# Editing a minibinder against tRNA-specific adenosine deaminase

Target, tRNA-specific adenosine deaminase: MCVRIIINHLGNNTIMSQHYRDEFWMRQAISLAERAEADGEVPVGAVLVLNDQIISEGWNSSIRNHDPTAHAEIIALRQGGRRIGNYRLLNTAMYVTLEPCIMCAGAIIHARIGRVVFGARDSKNSAAGSLLNVLVHPGINHHILITGSVLAPACADQLNNFFRHRRHQQREQHLS

Starting design, a 77-residue minibinder: MSEEDKKIRKYKVAKHMFKMLDFLFEVLEESGDNEEIVEEAKEALEFLEEIFKKNKFSPEDRKKLEKKMEEVKKKLQ

This is the structural model for those sequences.
Amino acid sequence: MCVRIIINHLGNNTIMSQHYRDEFWMRQAISLAERAEADGEVPVGAVLVLNDQIISEGWNSSIRNHDPTAHAEIIALRQGGRRIGNYRLLNTAMYVTLEPCIMCAGAIIHARIGRVVFGARDSKNSAAGSLLNVLVHPGINHHILITGSVLAPACADQLNNFFRHRRHQQREQHLS
Amino acid sequence: MSEEDKKIRKYKVAKHMFKMLDFLFEVLEESGDNEEIVEEAKEALEFLEEIFKKNKFSPEDRKKLEKKMEEVKKKLQ
């Protein structure tokens, strides 16, 4: 889809793809992941969008808040619910830099999110893999659209750089 | 949370709008005679105009965004 336009006019290198809408919102989520990293958290960011209006933002805060549920998605859902005045967040799209885990997938279903867009896959805890059946299961009364791999390299690089730096810091603390 | 931190969160969307507008301007300068590139740039500008209408920005950011969007519009003529 996007590749045809790029190939036809500028080869493979300069024009924004026709998925520029999803990339725009994913860049906002990436910026939120940078805030999580600055706080010493795993760099995951999320935004909730309704009709091109940003409704809420979240970034991973599990360590700082001492809360195992304080994932970017959960924080964005809570903020979105307070903003809208309803725990059902119909017709919204969630953009998140990392594939949702099983906890967040369940929360997304309960929130009646219309669409989930994610960046990097989590091969260890792949919710889109075996949990794709959970998000789109025929027994669920609410259909959720799923789009993956939006700015996946940038999202994956954030995570890889974070874990590389954490490993280096642990070695330096051990040497002191 | 400080009022400055809340203000920064409120206007963070503007940063990404500026980047997208700068990119569109540069692409149109280099390839503004390519009909498909022009059409994609028009669609991208329409998207940015919707974001501009539906989201809040500082008075300074609004003024700068309007100026940049107008510059891109001129390139599309």

The site on the target spanned a helix carrying Y20, F24, W25, Q28 and S31, together with the neighbouring loop and strand from N51 to W59. The binder met it mainly with its first two helices. All structures and outcomes described here were computed, not measured by experiment. Each trial edited the best design so far, called the parent, and was compared with it.

## Trial 1: H16Q/N55D

H16Q/N55D was predicted to make the design bind much worse. In the parent, H16 on helix 1 lay against target F24, R27 and Q28 and hydrogen-bonded to Q28 and S31. Binder N55, in a loop, hydrogen-bonded to the backbone of target D52 and I54. The variant could not be placed reliably. Glutamine lacks histidine's ring and aspartate lacks asparagine's donor group, so either loss may have mattered. The starting design remained the parent.

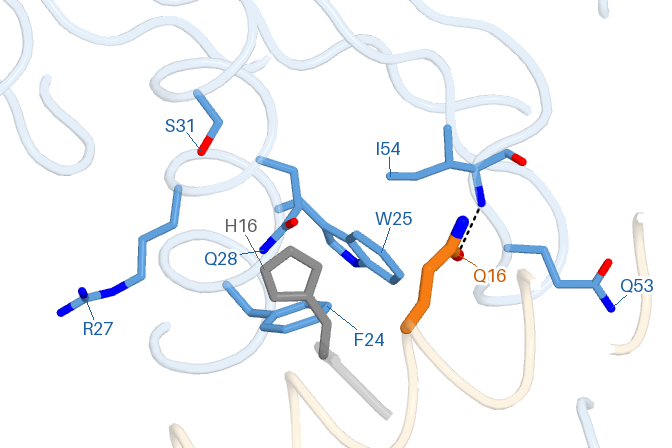
H16Q near target F24, R27, Q28 and S31, with the old side chain gray, the new one orange and target residues blue. In every panel, a dashed line is a polar contact in that particular model; only those that persist from model to model count as bonds in the text.

## Trial 2: K12L/I51V

Predicted binding after K12L/I51V was greatly improved. On helix 1, the binder's lysine had touched only target S31, whereas leucine also reached L32, plausibly a better match for that nonpolar side chain. On helix 2, the smaller valine kept isoleucine's contacts with target F24 and W25. Elsewhere, binder R9 gained a salt bridge to target E57, and binder V13 lost contact with F24. Neither edit could be credited alone, and both were carried forward.

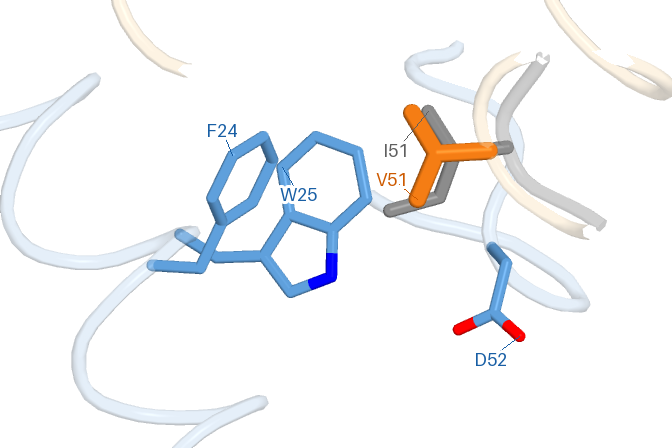
I51V beside target F24, W25 and D52.

## Trial 3: E43S/K54L

When E43S/K54L was introduced, predicted binding declined. Both positions were on helix 2. Binder E43 had made a backbone hydrogen bond with target Y20, while serine held no lasting contact. Binder K54 had hydrogen-bonded to the backbone of target N51; leucine instead rested on D52 and made a backbone hydrogen bond with Q53. The new contacts apparently did not repay those lost, and the parent was kept.

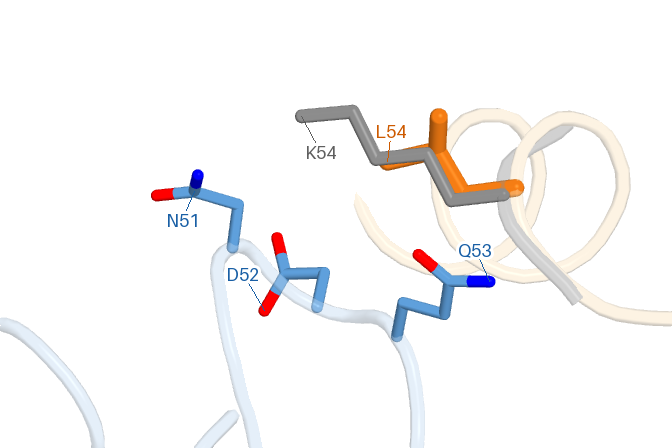
K54L beside target N51, D52 and Q53.

## Trial 4: I8A/R9M

With I8A/R9M, expected affinity was roughly maintained. Shortening binder I8 on helix 1 removed its contact with target R35. Methionine at position 9 gave up the salt bridge to target E57 but lay across L32, E57 and W59, and binder M1 also reached W59. Gains and losses may have cancelled. Neither edit was retained.

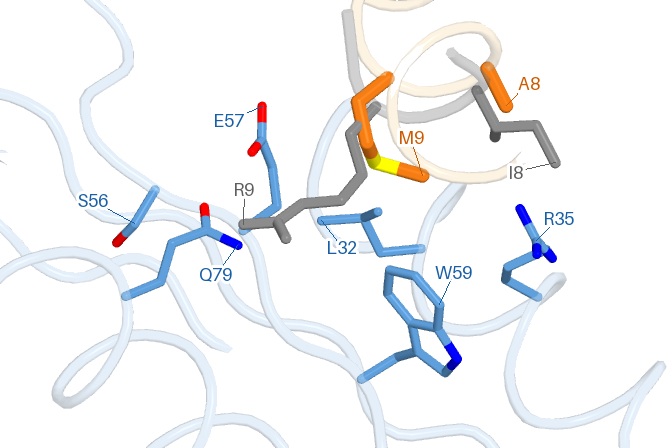
R9M and I8A with target L32, R35, E57 and W59.

## Trial 5: K6E/M20A

The prediction for K6E/M20A was far worse than for the parent, and the pair was dropped. On helix 1, binder K6 had no persistent target contact, while binder M20 packed against target Y20. The variant had no dependable bound arrangement. Removing most of the methionine side chain from the aromatic ring was the likelier cause, although the charge reversal at position 6 was not separated from it.

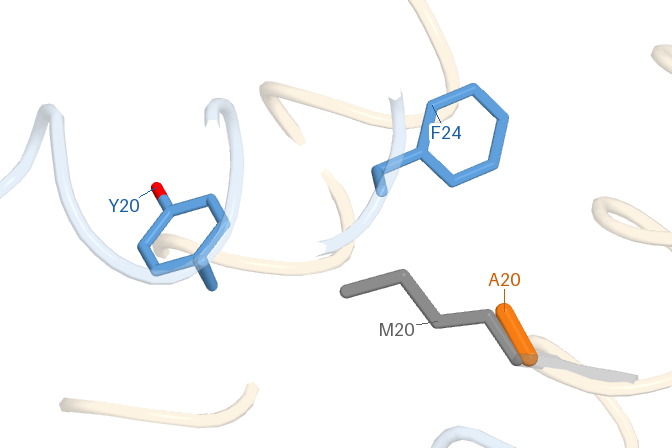
M20A near target Y20 and F24, with the variant overlaid on the parent's pose.

## Trial 6: M20Y/E43F

Relative to the parent, M20Y/E43F gave a much poorer predicted binder. Binder M20 and E43 had both engaged target Y20, one by packing and the other through a backbone hydrogen bond. With bulky rings at both positions, the binding geometry became uncertain, perhaps through crowding. Together with the preceding trial, this suggested that position 20 suited a flexible side chain of intermediate size. The parent was unchanged.

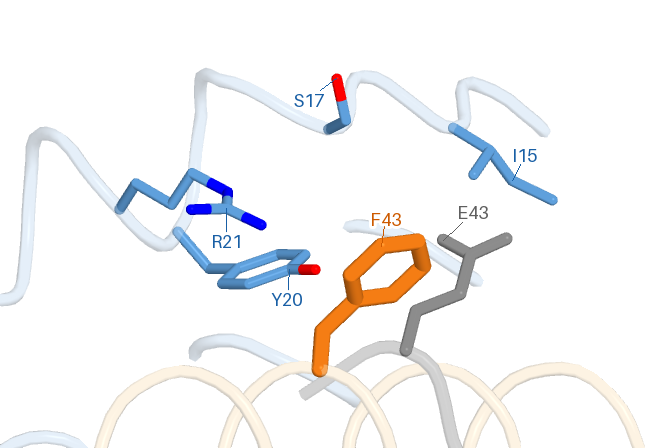
E43F near target I15, S17, Y20 and R21, with the variant superimposed on the parent's pose.

## Trial 7: V27A/F47L

V27A/F47L was predicted to make the design bind far more weakly, and was discarded. Binder F47 on helix 2 had sat among target Y20, R21, F24, W25 and D52, and no reliable complex emerged for the variant. Leucine is nonpolar but probably could not replace a broad ring in this aromatic cluster. Binder V27 on helix 1 had no regular target contact, though trimming it could have loosened the binder's own fold.

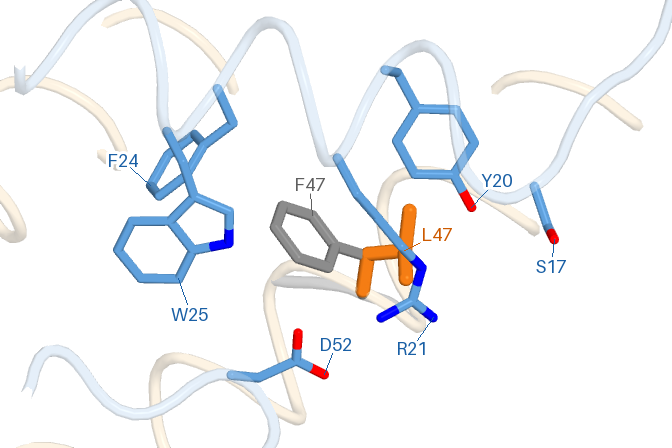
F47L among target Y20, R21, F24, W25 and D52, with the variant placed on the parent's pose.

## Trial 8: K6E/R9M

Computed binding after K6E/R9M was improved, and the variant became the parent. Binder M9 exchanged arginine's salt bridge with target E57 for packing along strand residues I54, S56 and E57, and binder I8 also gained contact with E57. Binder E6 only grazed target R83, although the opposite charges may have helped.

R9M had been neutral alongside I8A, so either keeping I8 or adding E6 could explain the difference. The tolerance of K6E here also pointed to M20A as the damaging edit in trial 5.

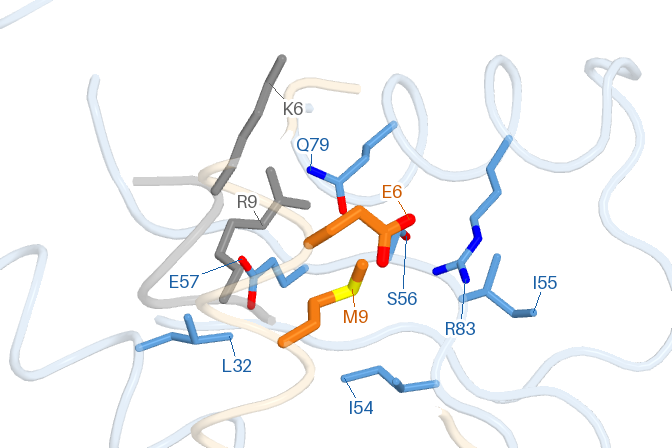
R9M and K6E with target I54, S56, E57 and R83.

## Trial 9: I37V/E40D

When I37V/E40D was introduced, predicted binding held about steady. Both helix 2 positions faced the target's N-terminal segment. Valine touched target I6, where isoleucine had made no sustained contact. Aspartate traded glutamate's contact with target L10 for packing on I5 and H9 and a hydrogen bond to H9. These additions brought no evident benefit, and the parent stayed.

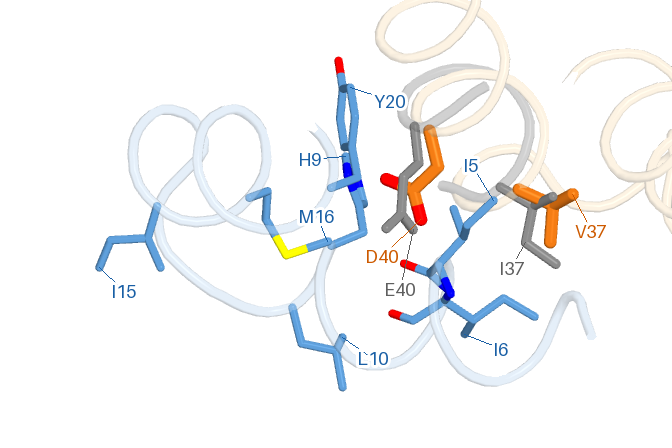
E40D and I37V near target I5, I6, H9 and L10.

## Trial 10: L12H/F47R

With L12H/F47R, expected affinity worsened sharply, and the edits were rejected. Binder L12 had packed on target S31 and L32, and binder F47 on Y20, R21, F24 and D52. The variant could not be positioned with confidence. Both edits put polar groups into nonpolar contacts, and the arginine may also have been repelled by target R21. Replacing F47 had again accompanied a large loss, though never as the sole edit.

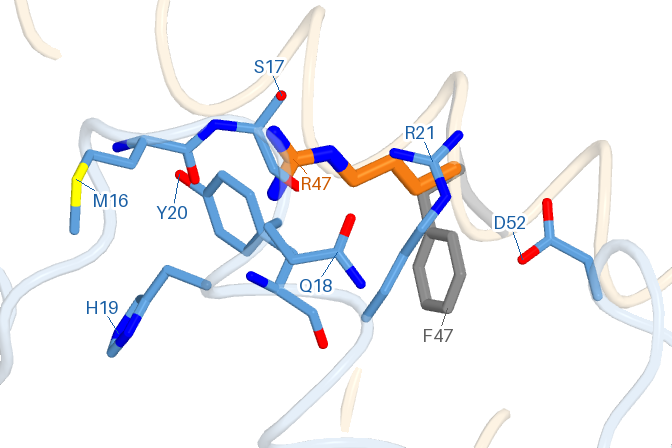
F47R near target Y20, R21 and D52, with the variant overlaid on the parent's pose.

## Trial 11: L48F/K54R

L48F/K54R was computed to bind worse than the parent, which was kept. At binder position 48 on helix 2, phenylalanine contacted target F24 as leucine had. Arginine at position 54 preserved the hydrogen bond to the backbone of target N51 and added packing on N51 and D52. The contacts did not explain the decline, though both new side chains were bulkier.

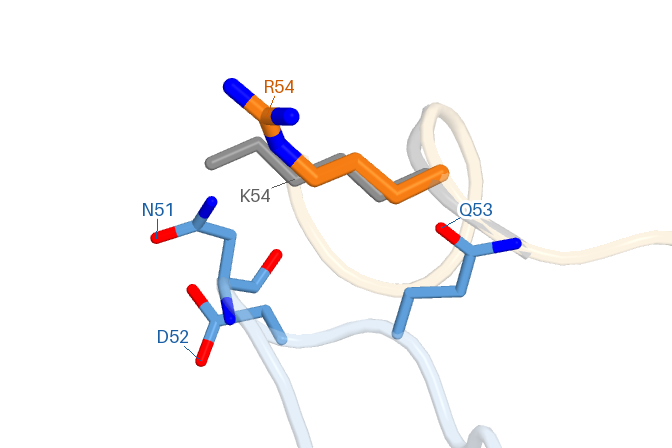
K54R beside target N51, D52 and Q53.

## Trial 12: A41T/E50S

Relative to the parent, A41T/E50S gave a better predicted binder, and both helix 2 edits were carried forward. Binder E50 had only brushed target D52, whereas serine packed against it and formed a hydrogen bond. Replacing a like charge with a small hydroxyl donor plausibly suited this acidic loop. Binder F47 also regained contact with target W25. Neither residue at position 41 touched the target consistently, but an indirect contribution from threonine was not excluded.

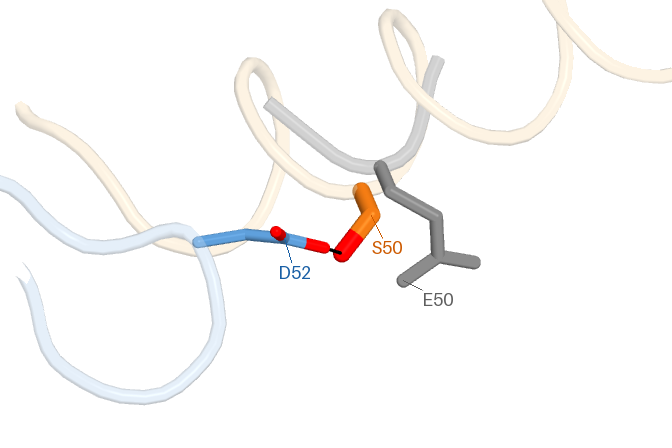
E50S beside target D52.

## Trial 13: E36Q/E40D

E36Q/E40D was predicted to make the design bind essentially no differently. Glutamine at binder position 36 on helix 2 lost the contact with target I5. Aspartate at position 40 still touched target M16 but lost the salt bridge to R4, and binder D5 lost its hydrogen bond to target Q79. These interactions therefore seemed to contribute little. The parent was retained.

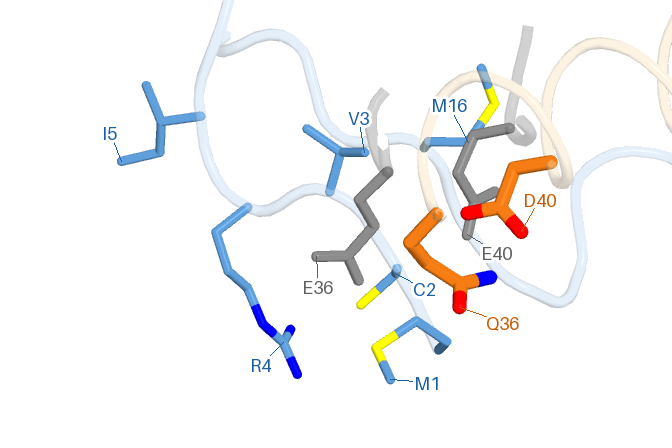
E40D and E36Q near target R4, I5 and M16.

## Trial 14: M9L/L12I

Predicted binding after M9L/L12I was reduced, and neither edit was kept. Binder L9 touched target L32 and E57 but no longer reached I54 or S56, while binder I12 kept S31 and lost L32. Binder D5 swapped its hydrogen bond to target Q79 for a salt bridge to R35, and binder I8 and N55 lost packing on target W59 and Q53, respectively. The altered branching may have shifted helix 1 despite the similar chemistry.

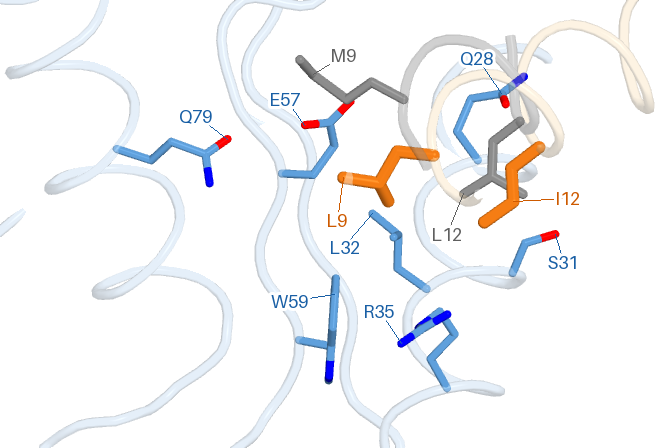
M9L and L12I with target S31, L32, R35 and E57.

## Trial 15: M1L/F23I

When M1L/F23I was introduced, computed binding changed little, and the parent stayed. Leucine at the binder's N-terminus packed on target Q79 and R83, which methionine had barely reached. Isoleucine at position 23 on helix 1 kept contact with target M16 and added T14. Binder D5 and I8 lost their respective contacts with target Q79 and W59, possibly offsetting these and other small gains.

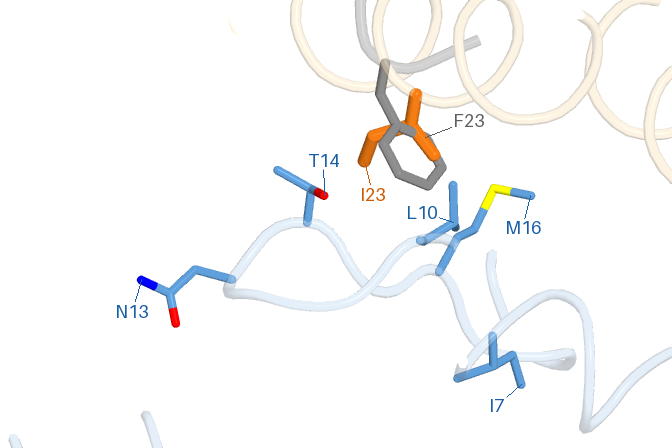
F23I near target T14 and M16.

## Trial 16: I8T/V51L

With I8T/V51L, expected affinity worsened, and the edits were dropped. Binder I8 had packed on target R35, E57 and W59, but the smaller, polar threonine only skimmed R35 and E57. Binder L51 kept target F24 and W25 and added D52, yet neighbouring F47 lost W25 and L48 lost F24. Weaker packing on helix 1, displacement of helix 2 by the larger leucine, or both could have been responsible.

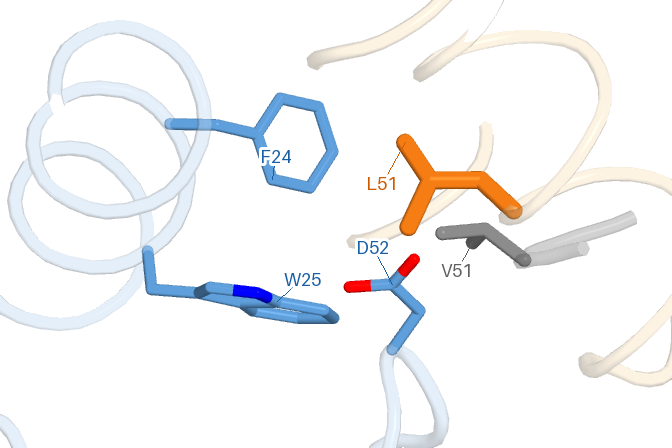
V51L beside target F24, W25 and D52.

## The final design

The best design came from trial 12 and carried K6E/R9M/K12L/A41T/E50S/I51V. It was predicted to bind far better than the starting design, with a confidently modelled interface.

Final sequence: MSEEDEKIMKYLVAKHMFKMLDFLFEVLEESGDNEEIVEETKEALEFLESVFKKNKFSPEDRKKLEKKMEEVKKKLQ

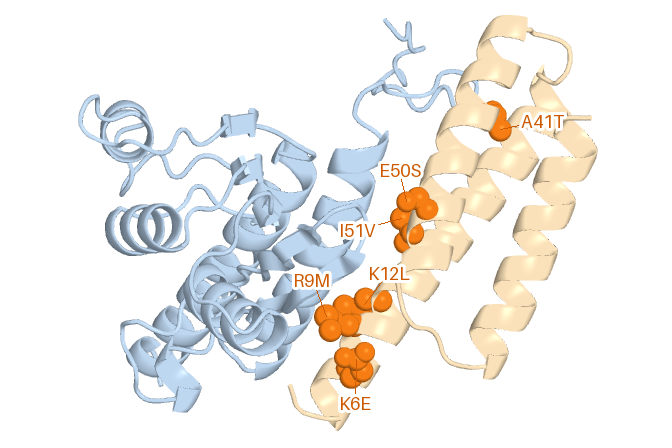
The whole final complex, with the target pale blue, the binder pale orange and side chains that differ from the start as orange spheres.

## What the target wants from a binder

Because edits came in pairs, preferences at single positions remained inferences. The predictions favored close packing around target Y20, F24 and W25, with an aromatic ring at binder position 47, a flexible methionine at 20, leucine at 48 and a compact valine at 51. Along helix 1, they favored I8 and M9 against the target strand, L12 against target L32, and H16 hydrogen-bonded to target S31. At the target's N51 to I54 stretch, they favored hydrogen-bond donors: binder S50, K54 and N55.

Edits near the target's N-terminal segment made little predicted difference, and extra contacts or salt bridges were no guarantee of improvement. The predictions argued against replacing binder H16 or F47, greatly shrinking or enlarging M20, putting polar residues at positions 8 and 12, adding bulk at 48 and 51, and placing acidic side chains beside target D52.